# Fitting a minibinder to a bacterial Se/S carrier-like domain

How does a small protein hold on to a surface where greasy side chains sit among polar groups and a run of glycines? Covering hydrophobic surface usually helps, but every polar group stripped of its water needs a new partner, and glycine offers little except backbone. That is the problem posed by this site on a bacterial putative Se/S carrier protein-like domain-containing protein.

The target sequence: MLFRSKKRTEDPGAGEASGLFLFDQVPDALWAERVLKSAGYEYALVAPPHHLRAGCDLAVAIPRVEHVGAERLLRDAGVPVRGWVDDPGSAAQPTELVTTVDFGGHLMVRAGNMKITVDKDTLVIVNTSGGGCPDIPYLNIELVGKRLDEVPRPKTLGYTLCGLMLDRAYEEACALLGVQPA

The starting minibinder, 63 residues long: SKKAAQEFLYAQFPGEEYDKDDTELAEYRRETARLAKNGKVDEALALVKKFNPILYKVAIGKL

Predicted starting complex, target first:
């Protein structure tokens, strides 16, 4: 059963739909989040629709009525925003949908644009991949060749949201394969 | 089969944008995805062998 988030009572004339700030890079999206959070905005980190992606799989959703104020705030803070979309289509969720592909002997789990591929029998991580965060090469080096039950959590190895998203894929892989995550 | 290896390799890399990064690792990911998408499995495998021998061994096992 889904809980509705608690928020201020909406004005009958106010729009309920969210729009999206788009970014070229994950660090820019995280910067925007910090600025908006500090200023008290209601926001969510979401995956933008596929046709709006340009190398960054993160966007920041806010109520449409907050667009102009939020944009000014981000501009004044110096956050490089790629653009704004008034109507992204389907509602975006705060977390990415997790998907799985079974290759027989190997299981691939995707969380957002982050993917982990694991040998079902040995539990060895054979690959990680994902969007253009600066810590992706480090995450790949630290995880590939190790078992799910012997690696540190991707969220503790990484320092960007890519590490958090890879950690969600790691958790699901563990759950599907009956492994207790680290 | 070569088709199975192609599908496996392409699935390993996002079909989406690492194009902004100019590092050798970013080029490896982009080029491997492109080669696998276009059915150039042997060329994709050559790159994978260089950058991820573990994945390479899995991929050749699907041939």
């Amino acid at each position: 059963m889904l809980f509705r988030s608690k928020k201020r009572t909406e004005d009958p004339g106010a729009g309920e739909a969210s729009g999206l700030f788009l970014f070229d890079q994950v660090p820019d999206a995280l910067w925007a989040e910090r600025v908006l959070k500090s200023a008290g905005y209601e926001y969510a980190l979401v995956a933008p629709p596929h046709h709006l992606r340009a190398g960054c799989d993160l966007a920041v959703a806010i109520p449409r009525v907050e667009h102009v104020g939020a944009e000014r705030l981000l501009r004044d803070a110096g956050v490089p925003v790629r653009g704004w979309v008034d109507d992204p289509g389907s509602a975006a969720q705060p977390t990415e949908l997790v998907t799985t592909v079974d290759f027989g002997g190997h299981l691939m789990v995707r969380a957002g644009n982050m993917k982990i591929t694991v040998d079902k029998d040995t539990l060895v991580i054979v690959n990680t991949s994902g969007g253009g965060c600066p810590d992706i090469p480090y995450l790949n080096i630290e995880l590939v060749g190790k078992r799910l039950d012997e690696v540190p959590r991707p969220k503790t190895l990484g320092y960007t949201l890519c590490g958090l998203m890879l950690d969600r894929a790691y958790e699901e892989a563990c759950a599907l394969l009956g492994v207790q995550p680290a | 089969s070569k088709k199975a290896a192609q599908e496996f390799l392409y699935a390993q890399f996002p079909g989406e944008e690492y194009d902004k990064d100019d590092t050798e690792l970013a080029e490896y990911r982009r080029e491997t995805a492109r080669l696998a998408k276009n059915g150039k499995v042997d060329e994709a495998l050559a790159l994978v062998k260089k950058f991820n021998p573990i994945l390479y061994k899995v991929a050749i096992g699907k041939l």

Every structure and binding outcome here is a computer prediction, with nothing measured at the bench. Each round makes one or two substitutions in the binder and is compared with the running best, which at first is the starting design.

## The target's strands and neighboring helix

Problem: Round 1 changes Glu17 to Lys and Leu55 to His. Glu17 is a loop residue with no lasting hold on the target, while Leu55, in helix 4, rests against target Asn127. What comes of a charge reversal paired with a polar ring?

Solution: The pair is predicted to diminish binding sharply and is dropped. No reliable bound arrangement emerges, so there are no new contacts to read. His55 is the likelier cause, since it replaces a hydrophobic interface residue, but the two effects cannot be separated.

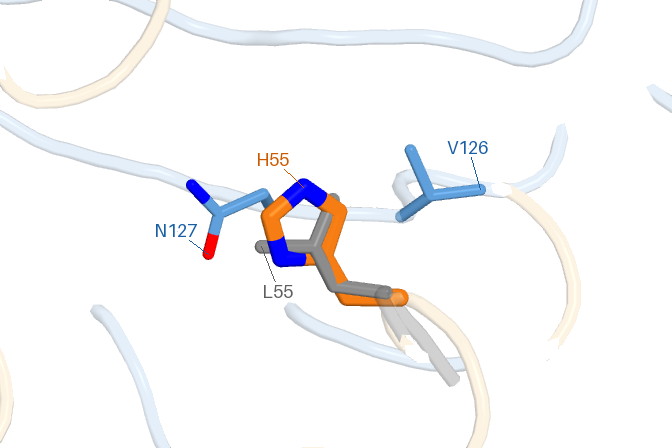
Leu55 to His beside target Val126 and Asn127, with the old side chain in gray, the new one in orange and target residues in blue. Each close-up shows one of several predicted models, with close polar atoms joined by dashes; some don't hold up in repeat predictions, and the text doesn't count them.

Problem: Round 2 combines Phe8 to Met with Tyr18 to Asn. Phe8, in helix 1, lies against target Phe103 and Thr117, and the loop residue Tyr18 has no consistent partner. How does the binder respond to trading away both rings?

Solution: This is predicted to diminish binding, so the starting design stays. Met8 reaches the same two target residues, but the binder shifts, rearranging the contacts of its Gln12 and separating its Val58 from target Val126. A flexible chain may seat helix 1 less firmly than a ring, though Asn18 could also contribute.

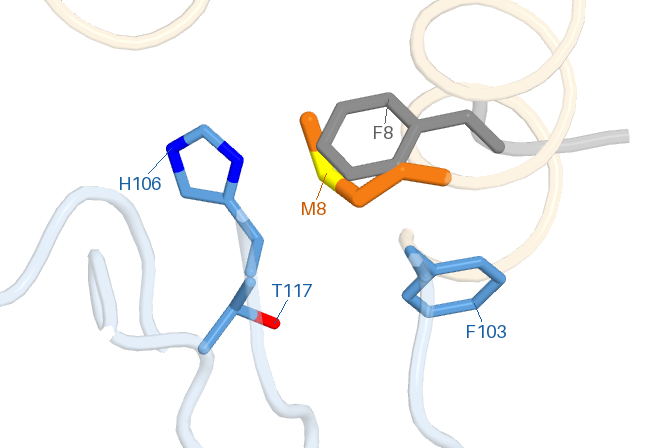
Phe8 to Met, with target Phe103, His106 and Thr117.

Problem: Round 3 changes Glu16 to Asp and Arg29 to Met. Glu16, in a loop, does not regularly meet the target, and Arg29, in helix 2, only grazes target Gly130 and Ile136. Do such peripheral positions matter?

Solution: Together the substitutions are predicted to boost binding, and both enter the running best. Met29 settles against target Asn140, while Asp16 remains unengaged. An uncharged chain may be easier than arginine to tuck beside the target helix, but neither change is tested alone.

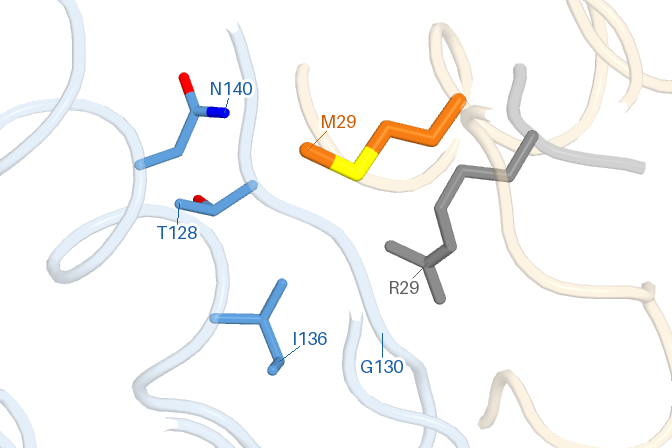
Arg29 to Met, with target Thr128, Gly130, Ile136 and Asn140.

Problem: Round 4 changes Leu55 to Phe, enlarging the helix 4 side chain that leans on target Asn127. What does more hydrophobic surface do here?

Solution: It is predicted to diminish binding, and leucine stays. Phe55 touches target Val126 as well as Asn127. In helix 2, binder Leu25 gains target Ile136, and Met29 moves from target Asn140 to Ser129. The ring may nudge the whole binder into a poorer fit despite the added contacts.

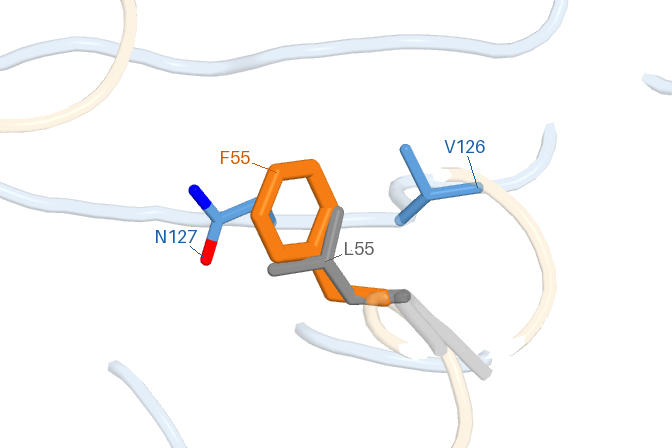
Leu55 to Phe, with target Val126 and Asn127.

## Helix 1 and the loop that follows

Problem: Round 5 changes Phe13 to His, in a loop where the phenylalanine just brushes target Lys115, Asn127 and Ser129. How does a more polar ring suit these polar neighbors?

Solution: Predicted binding is about the same, so Phe13 is retained. His13 makes a backbone hydrogen bond to target Lys115, binder Pro14 bonds backbone to backbone with target Gly131, and Met29 trades target Asn140 for Ser129. The new bonds may only repay the cost of displacing water.

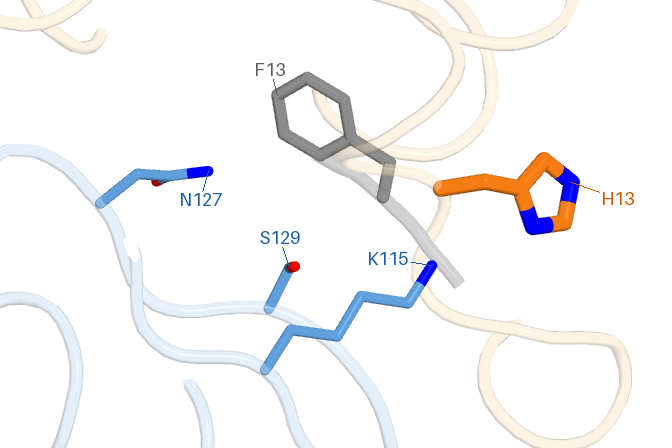
Phe13 to His, with target Lys115, Asn127 and Ser129.

Problem: Round 6 changes Phe8 to Val. The original ring spans target Phe103 and Thr117, so how does a compact, branched hydrophobe compare?

Solution: Valine is predicted to diminish binding and is set aside. It keeps target Phe103 but loses Thr117, probably for lack of reach. New contacts from binder Gln12 to target Asn127 and from binder Tyr18 to target Gly132 do not make up the difference.

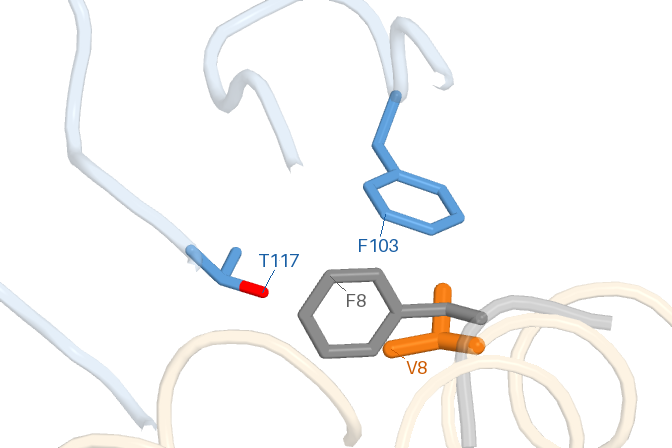
Phe8 to Val, with target Phe103 and Thr117.

Problem: Round 7 changes Ala11 to Lys. This helix 1 alanine touches target Phe103 and hydrogen bonds through its backbone to target Lys115. What happens with a long, charged side chain?

Solution: The substitution leaves predicted binding essentially unchanged and is not adopted. Lys11 still meets target Phe103, although the backbone bond disappears, as does the contact between binder Met29 and target Asn140. Lysine's hydrocarbon stem may stand in for the methyl group while its charge stays in water.

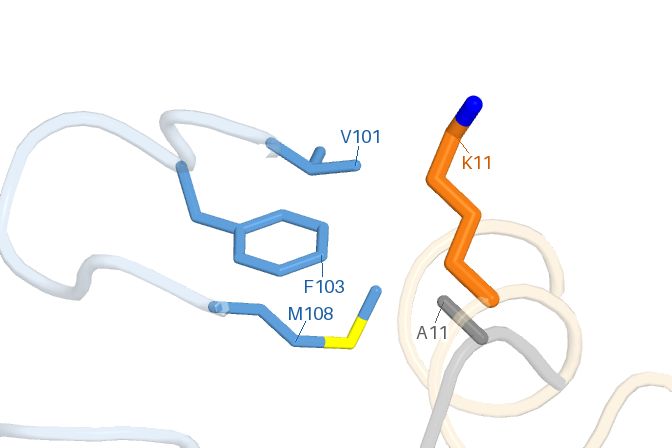
Ala11 to Lys, with target Val101, Phe103 and Met108.

Problem: Round 8 changes Gln12 to Trp. From helix 1, the glutamine lies against target Thr117, hydrogen bonds to Thr117 and Asn127, and makes a backbone bond to Ser129. Is a broad aromatic surface a good trade for an amide?

Solution: Tryptophan is predicted to diminish binding severely, and Gln12 stays. The variant finds no convincing position on the target. A slim amide can both donate and accept hydrogen bonds, whereas the bulky indole probably neither fits nor satisfies these polar strand residues.

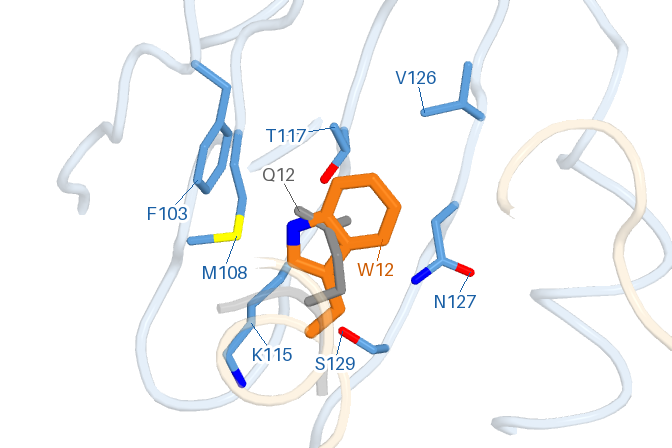
Gln12 to Trp, with target residues including Thr117, Asn127 and Ser129.

## The flanking contacts of helices 4 and 2

Problem: Round 9 changes Lys62 to Phe, near the end of helix 4. The lysine hydrogen bonds to the backbone of target Phe103. Which counts for more, that bond or a nonpolar ring?

Solution: The ring is predicted to boost binding and joins the running best. Phe62 nestles against target Phe103, which binder Phe8 and Ala11 also touch. Covering that aromatic residue is plausibly worth more than a hydrogen bond that competes with water.

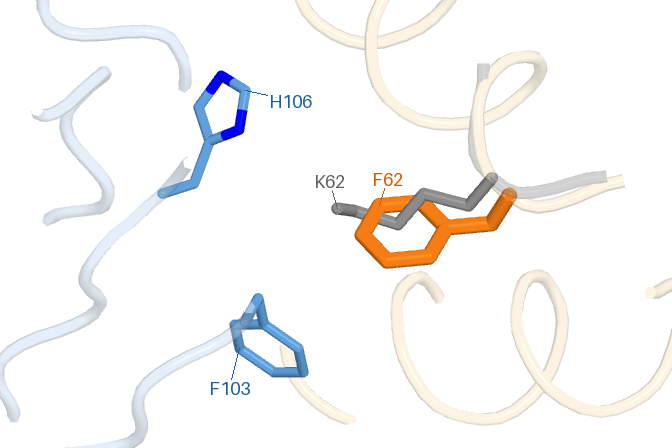
Lys62 to Phe, with target Phe103 and His106.

Problem: Round 10 pairs Leu25 to Asn with Ile54 to Glu. Leu25, in helix 2, contacts target Pro137 and Ile141, and Ile54, in helix 4, contacts target Val126 and Val144. How do polar replacements fare?

Solution: They are predicted to diminish binding greatly, and neither is kept. Asn25 holds only target Pro137, while Glu54 lies against target Val126, Val144 and Gly145. Binder Ala11 and Gln12 lose their backbone bonds to target Lys115 and Asn127, respectively. A charge pressed against valines is probably costly, although the loss of hydrophobic surface at position 25 may share the blame.

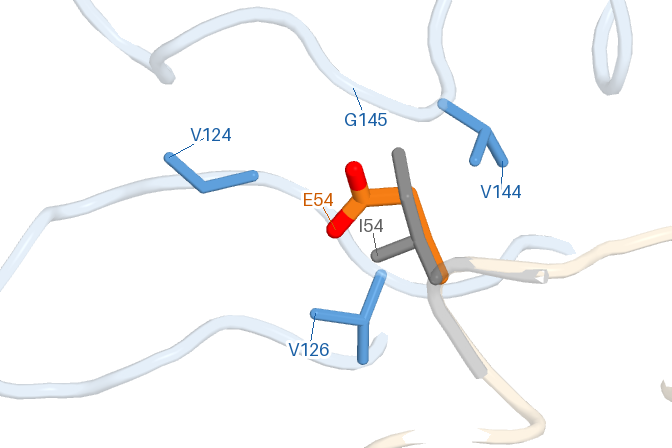
Ile54 to Glu, with target Val124, Val126, Val144 and Gly145.

Problem: Round 11 changes Leu25 to Phe. With leucine already touching target Pro137 and Ile141, what does a larger, flatter side chain do?

Solution: Phe25 is predicted to boost binding and is carried forward. It lies across Ile136, Pro137 and Asn140 of the target helix. Binder Asp21 gains a hydrogen bond to the backbone of target Gly132, and Met29 slides from target Asn140 to Ser129. Aromatic rings often sit well on proline, and this one likely covers the helix more fully.

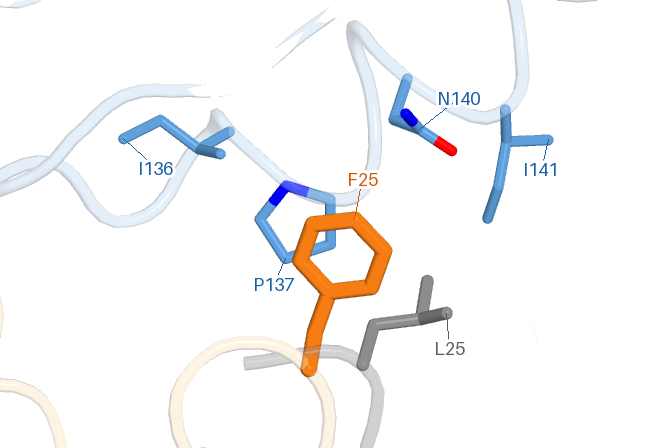
Leu25 to Phe, with target Ile136, Pro137, Asn140 and Ile141.

## Around target Lys115 and Phe103

Problem: Round 12 changes Phe13 to Leu. In the running best, this loop residue's only regular contact is a backbone hydrogen bond to target Lys115. Does its side chain matter?

Solution: Leucine is predicted to diminish binding, so Phe13 remains. The backbone bond survives, but binder Asp21 loses its bond to target Gly132. Since histidine is tolerated here, a flat ring may help shape the loop, something the direct contacts cannot establish.

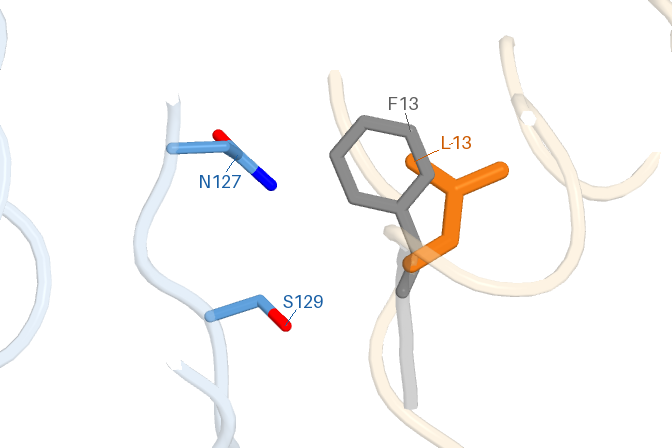
Phe13 to Leu, with target Asn127 and Ser129.

Problem: Round 13 changes Pro14 to Glu. The loop proline sits against target Gly130, not far from target Lys115. What does a negative charge bring?

Solution: Predicted binding holds level, and the running best keeps proline. Glu14 forms both a salt bridge and a backbone hydrogen bond with target Lys115, and binder Phe13 gains target Ser129. However, the backbone bonds from Gln12 to target Asn127 and from Phe13 to target Lys115 vanish, so gains and losses may cancel.

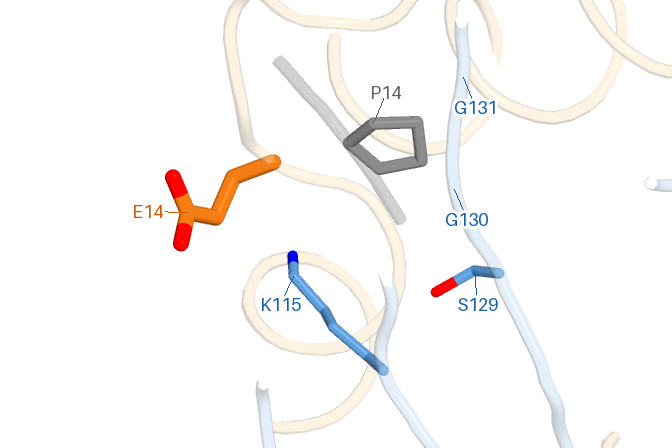
Pro14 to Glu, with target Lys115, Ser129, Gly130 and Gly131.

Problem: Round 14 changes Phe13 to Gln and Phe62 to Thr. Phe13 bonds through its backbone to target Lys115, and Phe62 rests on target Phe103. What follows when both become polar?

Solution: The combination, predicted to diminish binding, is discarded. Gln13 keeps the backbone bond, but Thr62 no longer engages the target. Binder Gln12 also loses its packing against target Thr117 and its backbone bond to Asn127. Earlier rounds suggest that either missing ring could contribute.

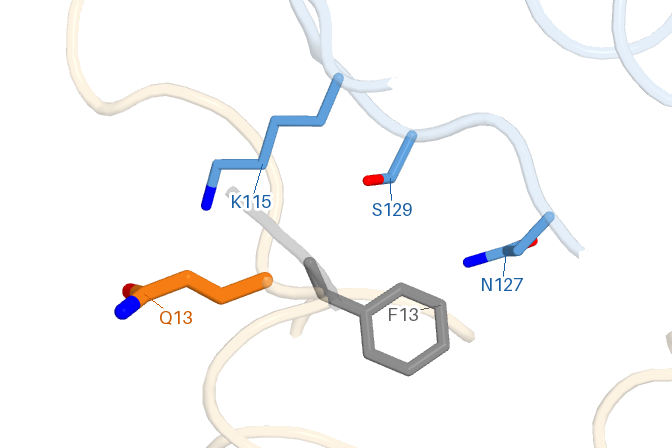
Phe13 to Gln, with target Lys115, Asn127 and Ser129.

Problem: Round 15 changes Phe8 to Trp, enlarging the helix 1 ring that meets target Phe103 and Thr117. How does this spot take a bigger aromatic?

Solution: The substitution is predicted to diminish binding by a wide margin and is rejected. Trp8 touches target Phe103 but not Thr117, and binder Phe62 loses its own hold on that phenylalanine. The indole may crowd a cluster that suits the smaller ring.

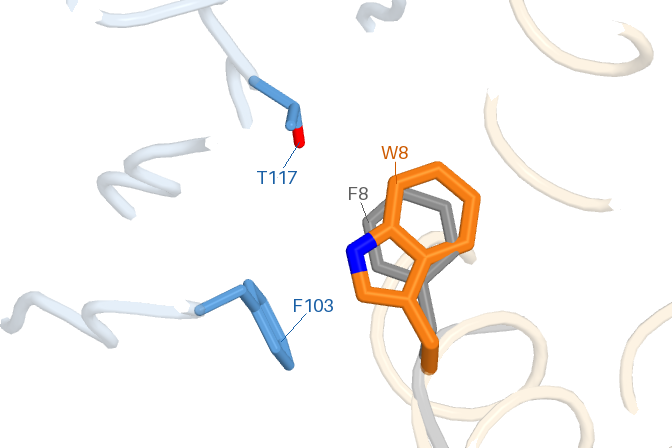
Phe8 to Trp, with target Phe103 and Thr117.

## The whole interface

The overall best design comes from round 11 and carries Glu16 to Asp, Leu25 to Phe, Arg29 to Met and Lys62 to Phe. It is predicted to bind far better than the starting design, with a confidently modelled interface.

Its sequence: SKKAAQEFLYAQFPGDEYDKDDTEFAEYMRETARLAKNGKVDEALALVKKFNPILYKVAIGFL

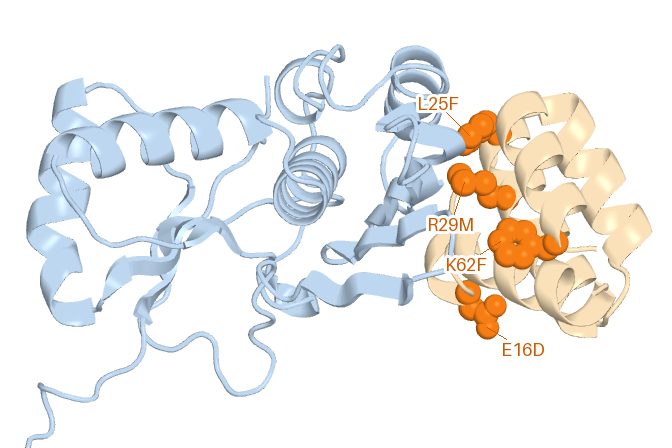
The final complex, with the target in pale blue, the binder in pale orange and side chains that differ from the start as orange spheres.

The predictions favor a polar center with well-fitted hydrophobic groups around it. At the center, binder Gln12 hydrogen bonds to target Thr117, Asn127 and Ser129, alongside the untested Asn52, which bonds to target Val126 and Asn127. Around them, phenylalanines at binder positions 8 and 62 cover target Phe103, and another at 25 covers the target helix. Aliphatic side chains appear to suit binder positions 54 and 55, and a ring suits 13. Methionine at 29 looks useful, though its evidence, like that for Ile54, comes from a paired change.

The same predictions argue against a bulky aromatic at binder position 12, a smaller or larger replacement for Phe8, a ring at 55 and, less certainly, polar residues at 25, 54 and 62. Lysine at 11 and glutamate at 14 are tolerated but bring no predicted gain, even with a new salt bridge. On this target, the predictions favor side chains matched in size and polarity to the patch they cover.